Designing an antibody Fv against a (2Fe-2S) ferredoxin domain-containing protein

The target is a (2Fe-2S) ferredoxin domain-containing protein: MHTKQKAIRQVKSEWRDVVLVCRKCSKKLDGGFGPDGKTSFVKALRRVLPSPKGKARKRPQMILEVGCFDVCPKGAVVALRADRPGGWLIIPKGTPIDEAARQLGLQPGTEPPEAGESAG

The starting Fv, numbered sequentially along its heavy (H:) and light (L:) chains, is: VH: EVQLQQSGPVLVKPGASVKISCKASGYTFTYYAMHWVRQSNGKSLEWIGRIAPDSGDTSYKHNFKDKASLTVDKSSSTAYMELHSLTSEDSAVYYCARESFDYWGQGTTLTVSS VL: QAVVTQESALTTSPGETVTLTCRSSTGAITTSHSVNWVQEKPDHLFTGLIAGITLRDPGVPARFSGSLIGDKAALTITGAQTEDEAIYFCALRLGFHWVFGGGTKLTVL

Folding the sequences together gives this model.
């Protein structure tokens, strides 16, 4: 009797930039961003980034909320790039969101969504 | 190509009110605050206030709280500034600018003359 | 009432490096602040140069850079060009409010 074992295999993604944001800092701040200062950091940040339709693995810029970093600044969030894990940014509430995106090495988008493309 | 197109020059008498428009294109209007700035005598810039287009939330410099009223029309991507009880000291060029002051309108010259 | 102070005028020559400064009456400008730089060219042509103390806006020539020098924000033009003759304003963010400096007229001879 022959049993087939599965091996480790690769699945490709289009992630180019991965940003991690402290969830506890965001919840504690309860908004603080966006044009009115009442939007969460992650929501405000995602709004200004390119958002191609389709699955998460097709997004070039990925924002992930993660657990507590045990750095709890007053009136700010903690965020970092995954490819520079030692370089944490403390981003005060009221920081213009496009400025925060660029400090994180992200490109705020102005491109319209791709029209007529089907999601695979 | 972000563009901010302002309404044309205005000549009014003291005591009047005026409404200046700023039509935005080339970006998602509701994602960025709109600021208003005036330039008197071709020199200094004075921040007047800002508006959040999605909520209508506003902030003003203290000396403009009773002078200026900021509104938006989301459906036309247009910001407005109404100036009240005008005096000759309000004669200036008025600008809209997107946060963080990366793009500016062409300016609206306001002349208040008796 | 915060006051933002800039040099009133500076003169430089093509190819030289010039630094404009921006000082706040409220204390030292630090990395926790936002300072933006804006250029005014003739006929009221305003364009953004720098956001967040150091971030060049898209399309701004690489000769423009923003930094902190001591307790001030600074705009440095490395290798000034004749077309850089303009008035330069800094703007300091205080919460959701902004305060502009008086502007520096840069002459390039």
């Amino acid at each position: 009797m022959h049993t087939k074992q599965k091996a480790i295999r690769q699945v490709k993604s289009e992630w180019r930039d991965v940003v991690l944001v402290c969830r506890k800092c965001s919840k504690k701040l309860d908004g603080g961003f966006g044009p009115d200062g009442k939007t969460s950091f992650v929501k405000a940040l995602r709004r200004v980034l390119p958002s191609p339709k389709g699955k998460a693995r097709k997004r070039p810029q990925m924002i992930l909320e993660v657990g507590c970093f045990d750095v709890c600044p007053k009136g700010a969030v903690v965020a970092l790039r995954a490819d520079r894990p030692g370089g944490w940014l403390i981003i005060p509430k009221g920081t213009p969101i496009d400025e925060a995106a660029r400090q994180l090495g992200l490109q705020p988008g102005t491109e319209p969504p791709e029209a007529g493309e089907s999601a695979g | 190509e972000v563009q901010l197109q302002q309404s044309g020059p205005v000549l009014v008498k003291p005591g009047a009110s005026v409404k200046i428009s700023c039509k935005a294109s080339g970006y998602t209007f509701t994602y960025y605050a709109m600021h208003w700035v005036r330039q008197s005598n071709g020199k200094s810039l004075e921040w007047i206030g800002r508006i959040a287009p999605d909520s209508g939330d506003t902030s003003y410099k203290h000396n403009f709280k009773d002078k200026a009223s900021l509104t938006v029309d989301k459906s036309s991507s247009t910001a407005y500034m109404e100036l009240h009880s005008l005096t000759s000291e309000d004669s200036a060029v008025y600008y809209c600018a997107r946060e963080s002051f990366d793009y500016w309108g062409q300016g609206t010259t306001l002349t208040v003359s008796s | 009432q915060a006051v933002v102070t800039q040099e009133s005028a500076l003169t430089t020559s093509p190819g030289e490096t010039v630094t404009l400064t921006c000082r706040s009456s409220t204390g030292a400008i630090t990395t926790s602040h936002s300072v933006n730089w804006v250029q005014e060219k003739p006929d009221h042509l305003f364009t953004g140069l720098i956001a967040g103390i150091t971030l060049r806006d898209p399309g701004v020539p690489a000769r423009f850079s923003g930094s902190l020098i001591g307790d001030k924000a600074a705009l440095t033009i490395t290798g000034a060009q004749t077309e850089d003759e303009a008035i330069y304003f800094c703007a300091l963010r205080l919460g959701f409010h902004w305060v502009f400096g008086g502007g520096t007229k840069l002459t390039v001879l």

All structures and binding outcomes here are computer predictions, not measurements.

Problem. Is L:S34N, in CDR-L1, likely to make the binder stickier toward the target?

Solution. No, it is predicted to be far less sticky, so the starting design remains the parent sequence. L:Ser34 hydrogen-bonds to target Glu99. Asparagine can also donate hydrogen bonds, but it is larger and may not fit. The variant has no reliable modelled pose to confirm this.

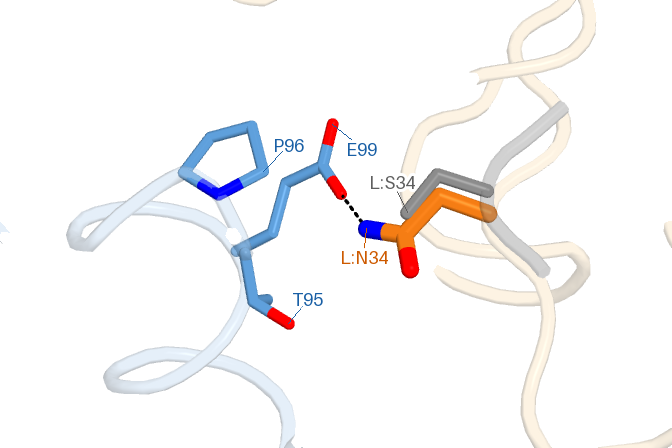
L:S34N beside target Thr95, Pro96 and Glu99, with the old side chain gray, the new one orange and target residues blue. These views use one predicted model apiece and draw its polar contacts as dashes; the text follows the consensus of the predictions, so the two can differ.

Problem. Does L:S34V leave predicted binding intact?

Solution. No, it severely impairs predicted binding and is discarded. Valine replaces the hydroxyl that engages target Glu99 with a branched hydrocarbon, a poor partner for a carboxylate. That is a plausible cause, although the new contacts are uncertain.

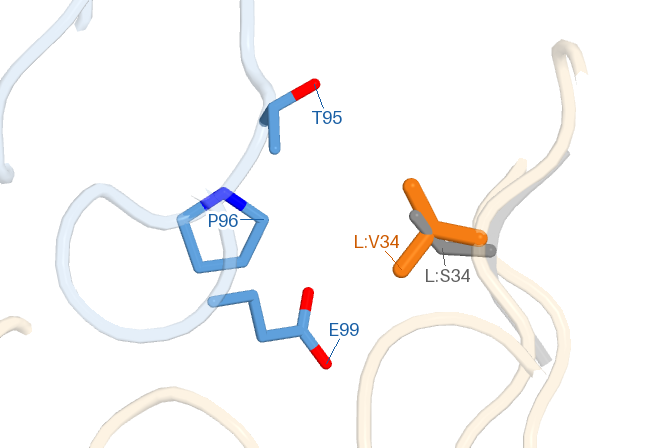
L:S34V with target Thr95, Pro96 and Glu99.

Problem. What is the expected binding outcome of combining H:Y31S, L:S32F and L:T54H, relative to the parent sequence?

Solution. Binding is expected to be impaired, and none is kept. In CDR-H1, H:Tyr31 rests against target Arg47, using a broad surface that serine lacks. L:Ser32 in CDR-L1 and L:Thr54 in CDR-L2 only graze target Pro92 and Gln103, respectively, and both become bulkier. With three mutations and no trustworthy pose, the loss cannot be assigned to any one.

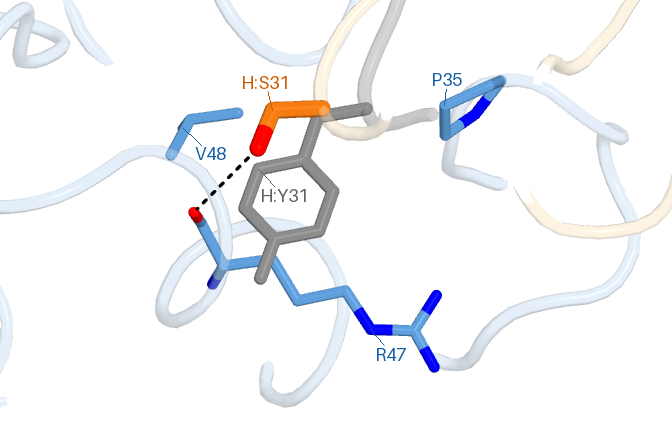
H:Y31S with target Pro35, Arg47 and Val48.

Problem. Does L:S34F give better predicted affinity than the parent sequence has?

Solution. No, predicted affinity is far poorer, and serine stays. Phenylalanine cannot reproduce the hydrogen bond to target Glu99, and its placement is unresolved. Asparagine, valine and phenylalanine differ in chemistry but are all larger than serine, which suggests that space here is tight.

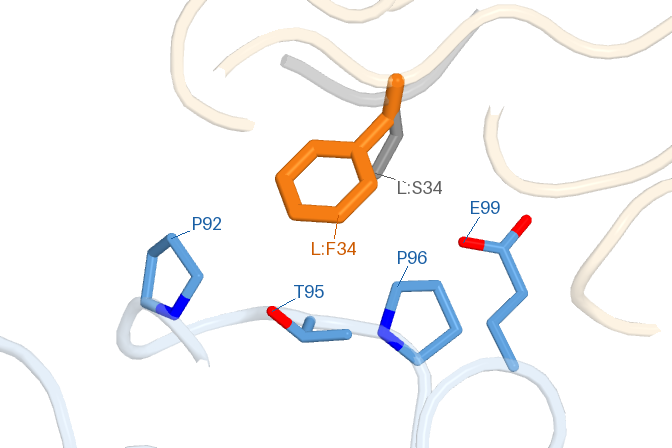
L:S34F with target Pro92, Thr95, Pro96 and Glu99.

Problem. Is L:G52T, in CDR-L2, likely to make the binder stickier?

Solution. No, it is predicted to be less sticky and is dropped. L:Gly52 makes only slight contact with target Glu99 and Gln103. Threonine may crowd them or disturb a backbone shape that glycine permits, but the modelled complex is too uncertain to tell.

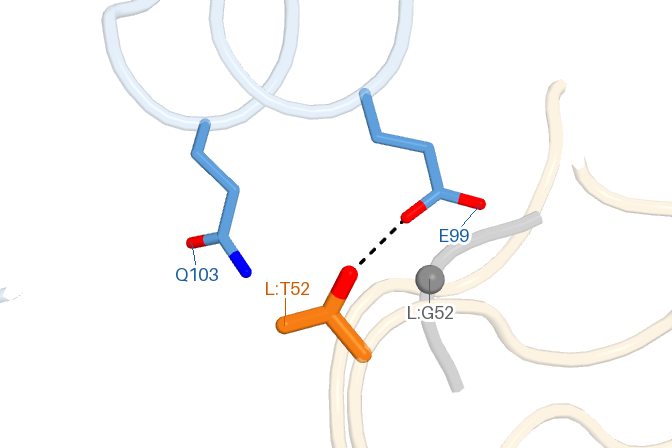
L:G52T with target Glu99 and Gln103.

Problem. Does H:E99V, in CDR-H3, leave predicted binding intact?

Solution. No, computed binding is greatly impaired, so the parent sequence stands. The binder's H:Glu99 lies against target Pro96. Valine might seem a natural neighbour for proline, but it is shorter, branched and uncharged, so it may lose reach or alter the loop. No dependable pose is available to distinguish these possibilities.

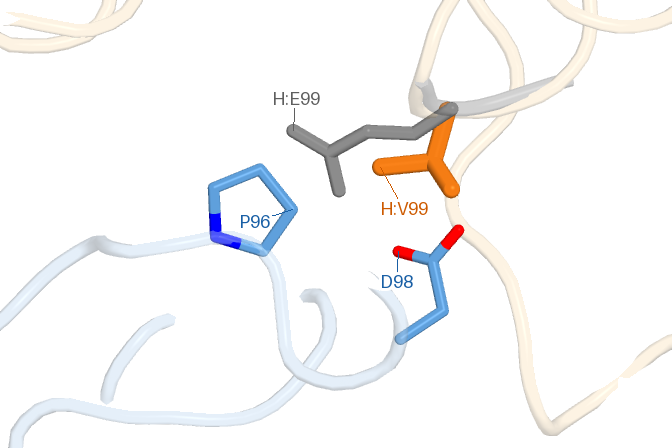
H:E99V laid onto the parent sequence's pose, with target Pro96 and Asp98.

Problem. How is binding expected to compare with the parent sequence after H:Y32R, in CDR-H1?

Solution. It is expected to improve, and this variant becomes the parent sequence. Tyrosine simply leans on target Asp98, whereas arginine forms a salt bridge with it and hydrogen-bonds to the backbone of target Gly109. Pairing opposite charges appears to outweigh the loss of a hydrogen bond from H:Ser100 to the same aspartate.

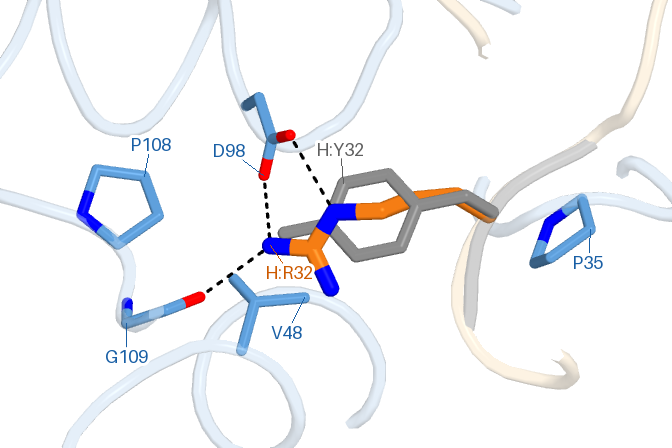
H:Y32R with target Pro35, Val48, Asp98, Pro108 and Gly109.

Problem. Does H:Y27A, also in CDR-H1, give better predicted affinity than the parent sequence has?

Solution. Yes, predicted affinity is better, and the mutation is carried forward. Tyrosine brushes target Thr110, and alanine just reaches target Thr110 and Glu111, so these contacts explain little. Nearby, H:Arg32 gains close packing against target Asp98. Removing the ring may therefore help indirectly, by letting the loop settle.

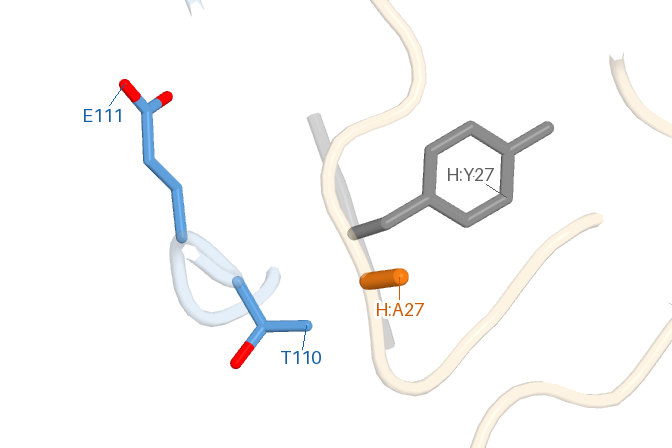
H:Y27A with target Thr110 and Glu111.

Problem. Is H:T28N, the next position in that loop, likely to make the binder stickier?

Solution. No, predicted stickiness is about unchanged, and the parent sequence is retained. Threonine sits against target Glu111, while asparagine skims the target stretch from Thr110 to Pro113. Exchanging a firm contact for diffuse ones seems to be an even trade.

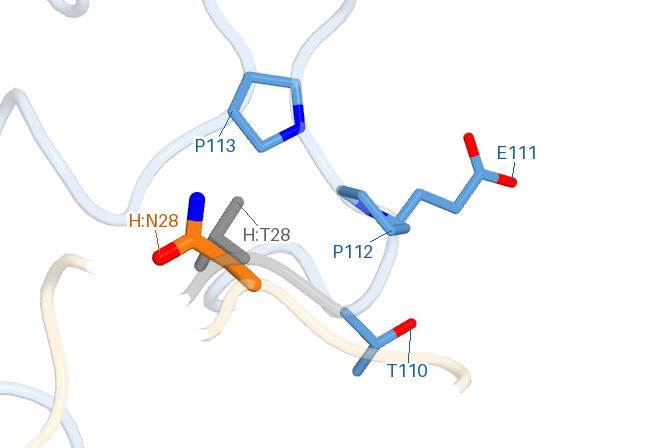
H:T28N with target Thr110, Glu111, Pro112 and Pro113.

Problem. Does the combination of H:T28N, H:D57S and L:W98A leave predicted binding intact?

Solution. Yes, and it improves predicted binding, so all three enter the parent sequence. H:Asn28 now makes a backbone hydrogen bond to target Glu111 and nestles against both it and target Glu114. In CDR-H2, H:D57S gives up a salt bridge to target Lys38 and most of its contact with target Asp36. In CDR-L3, L:W98A removes a marginal contact with target Pro96.

The binder also shifts. H:Pro53 and H:Asp54 close in on target Pro35, and H:Ser55 on target Asp36. Meanwhile H:Ala33 loses its packing with target Pro35, H:Arg32 its packing with target Asp98, and H:Asp54 its salt bridge to target Arg47. Removing a negative charge beside target Asp36, or a bulky tryptophan, may permit this new fit. H:T28N alone is neutral, so the gain probably needs at least one of the other mutations, but neither is tested separately.

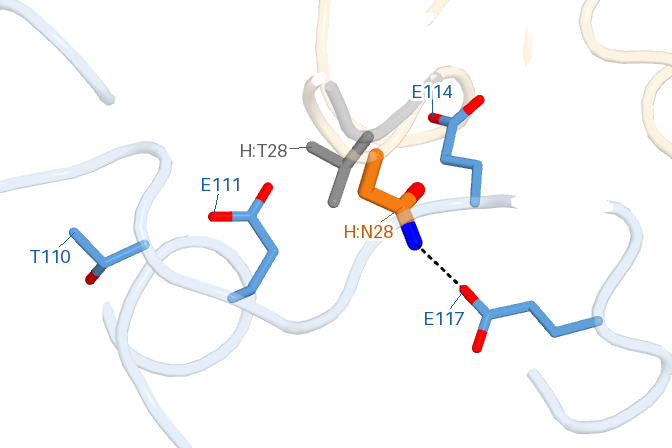
H:T28N in the combined variant, with target Thr110, Glu111, Glu114 and Glu117.

Problem. What is the expected binding outcome of H:Y31F relative to the parent sequence?

Solution. Binding is expected to be comparable, and tyrosine stays. Both rings lie against target Arg47 and Val48, on a helix. The tyrosine hydroxyl therefore appears to contribute little.

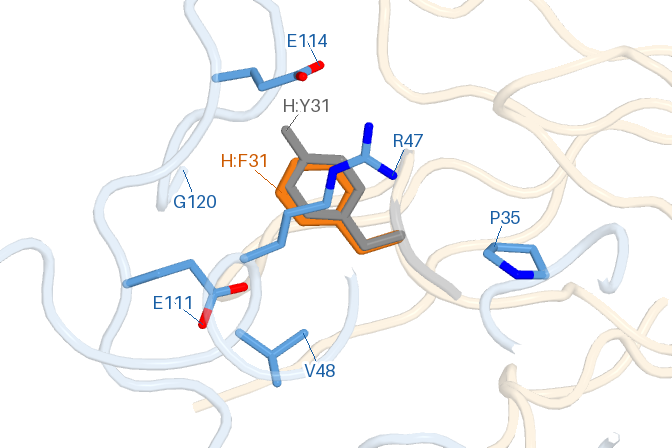
H:Y31F with nearby target residues, including Pro35, Arg47 and Val48.

Problem. Do H:F29Y, H:Y31E and L:R56I together give better predicted affinity than the parent sequence has?

Solution. No, predicted affinity is poorer, and the set is discarded. H:Glu31 still touches target Arg47 but forms no salt bridge and loses target Val48. In CDR-H1, H:F29Y gives up a faint contact with target Glu114. In CDR-L2, L:R56I turns a slight contact with target Arg102 into a backbone hydrogen bond.

Elsewhere, gains include a hydrogen bond from H:Arg32 to the backbone of target Gly109. However, H:Arg98 loses a salt bridge to target Asp98, and H:Pro53 and H:Asp54 no longer press on target Pro35. Loss of the ring at H:31 may contribute, though this variant cannot isolate it.

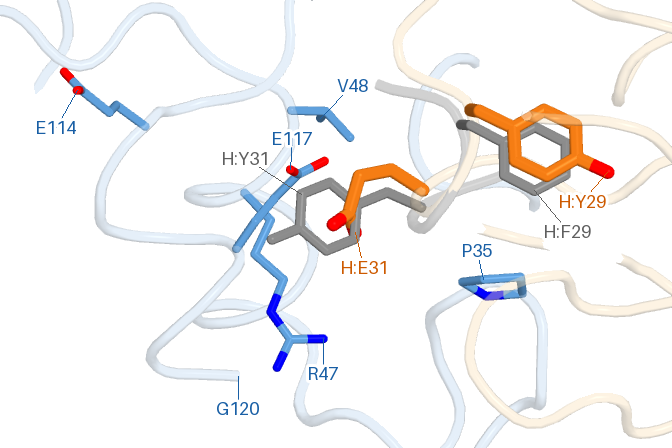
H:Y31E and H:F29Y with target residues including Arg47, Val48 and Glu114.

Problem. Is H:Y31N likely to make the binder stickier?

Solution. No, it is predicted to be less sticky and is not kept. Asparagine still contacts target Arg47 and Val48 and adds a hydrogen bond to that arginine's backbone. L:Ser34 also regains its bond to target Glu99, which the current parent sequence lacks. Yet H:Pro53 and H:Asp54 lose their packing with target Pro35, as does L:Pro58 with target Arg102. An aromatic ring here may support the overall fit in a way that extra hydrogen bonds cannot replace.

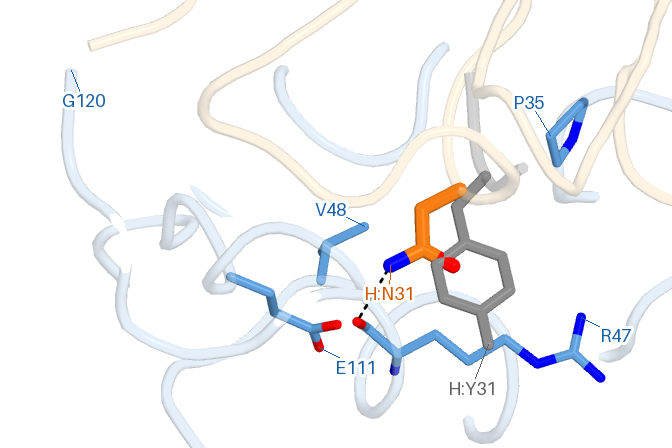
H:Y31N with target residues including Pro35, Arg47 and Val48.

Problem. Does H:D54E, in CDR-H2, leave predicted binding intact?

Solution. Yes, predicted binding is essentially untouched, and aspartate stays. The longer glutamate reaches target Arg47 for a salt bridge but gives up packing against target Pro35, and its negative charge remains close to target Asp36. The gain and loss appear to cancel.

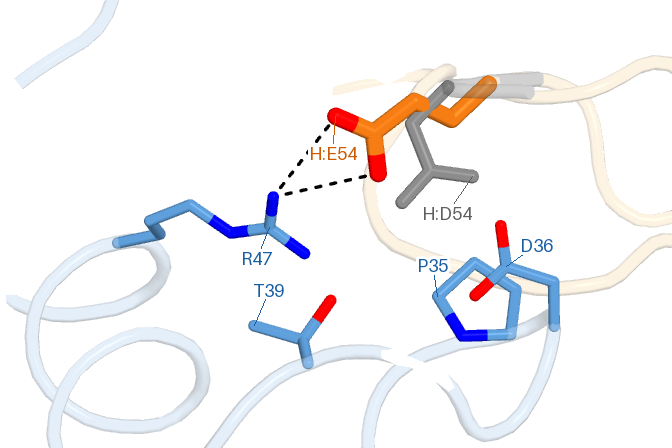
H:D54E with target Pro35, Asp36, Thr39 and Arg47.

The best design carries H:Y27A, H:T28N, H:Y32R, H:D57S and L:W98A. It is predicted to bind far better than the start, with a confidently modelled interface. Its sequence is: VH: EVQLQQSGPVLVKPGASVKISCKASGANFTYRAMHWVRQSNGKSLEWIGRIAPDSGSTSYKHNFKDKASLTVDKSSSTAYMELHSLTSEDSAVYYCARESFDYWGQGTTLTVSS VL: QAVVTQESALTTSPGETVTLTCRSSTGAITTSHSVNWVQEKPDHLFTGLIAGITLRDPGVPARFSGSLIGDKAALTITGAQTEDEAIYFCALRLGFHAVFGGGTKLTVL

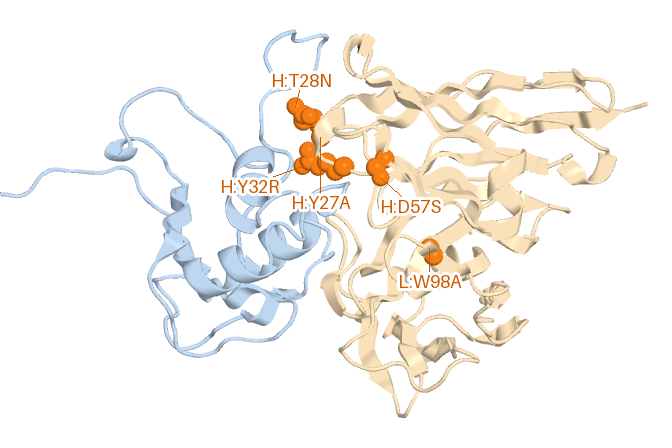
The final complex, with the target pale blue, the binder pale orange and side chains that differ from the start as orange spheres.

The predictions favor a binder that meets the target's acidic residues with positive charge: H:Arg32 pairs with target Asp98 and Glu111, and H:Arg98 also with target Asp98. They favor an aromatic ring at H:31 against target Arg47 and Val48, and alanine over tyrosine at H:27. H:Asn28, H:Ser57 and L:Ala98 are supported only as a group. Around these, CDR-H2 covers target Pro35 and Asp36, H:Glu99 and L:Arg93 meet target Pro96, and L:Leu55, L:Asp57 and L:Pro58 offer nonpolar surface and a negative charge to target Arg102.

The predictions disfavor enlarging L:Ser34, putting threonine at L:52 or valine at H:99, and exchanging the ring at H:31 for a polar side chain. An added hydrogen bond or salt bridge does not reliably improve predicted binding when it comes at the cost of packing.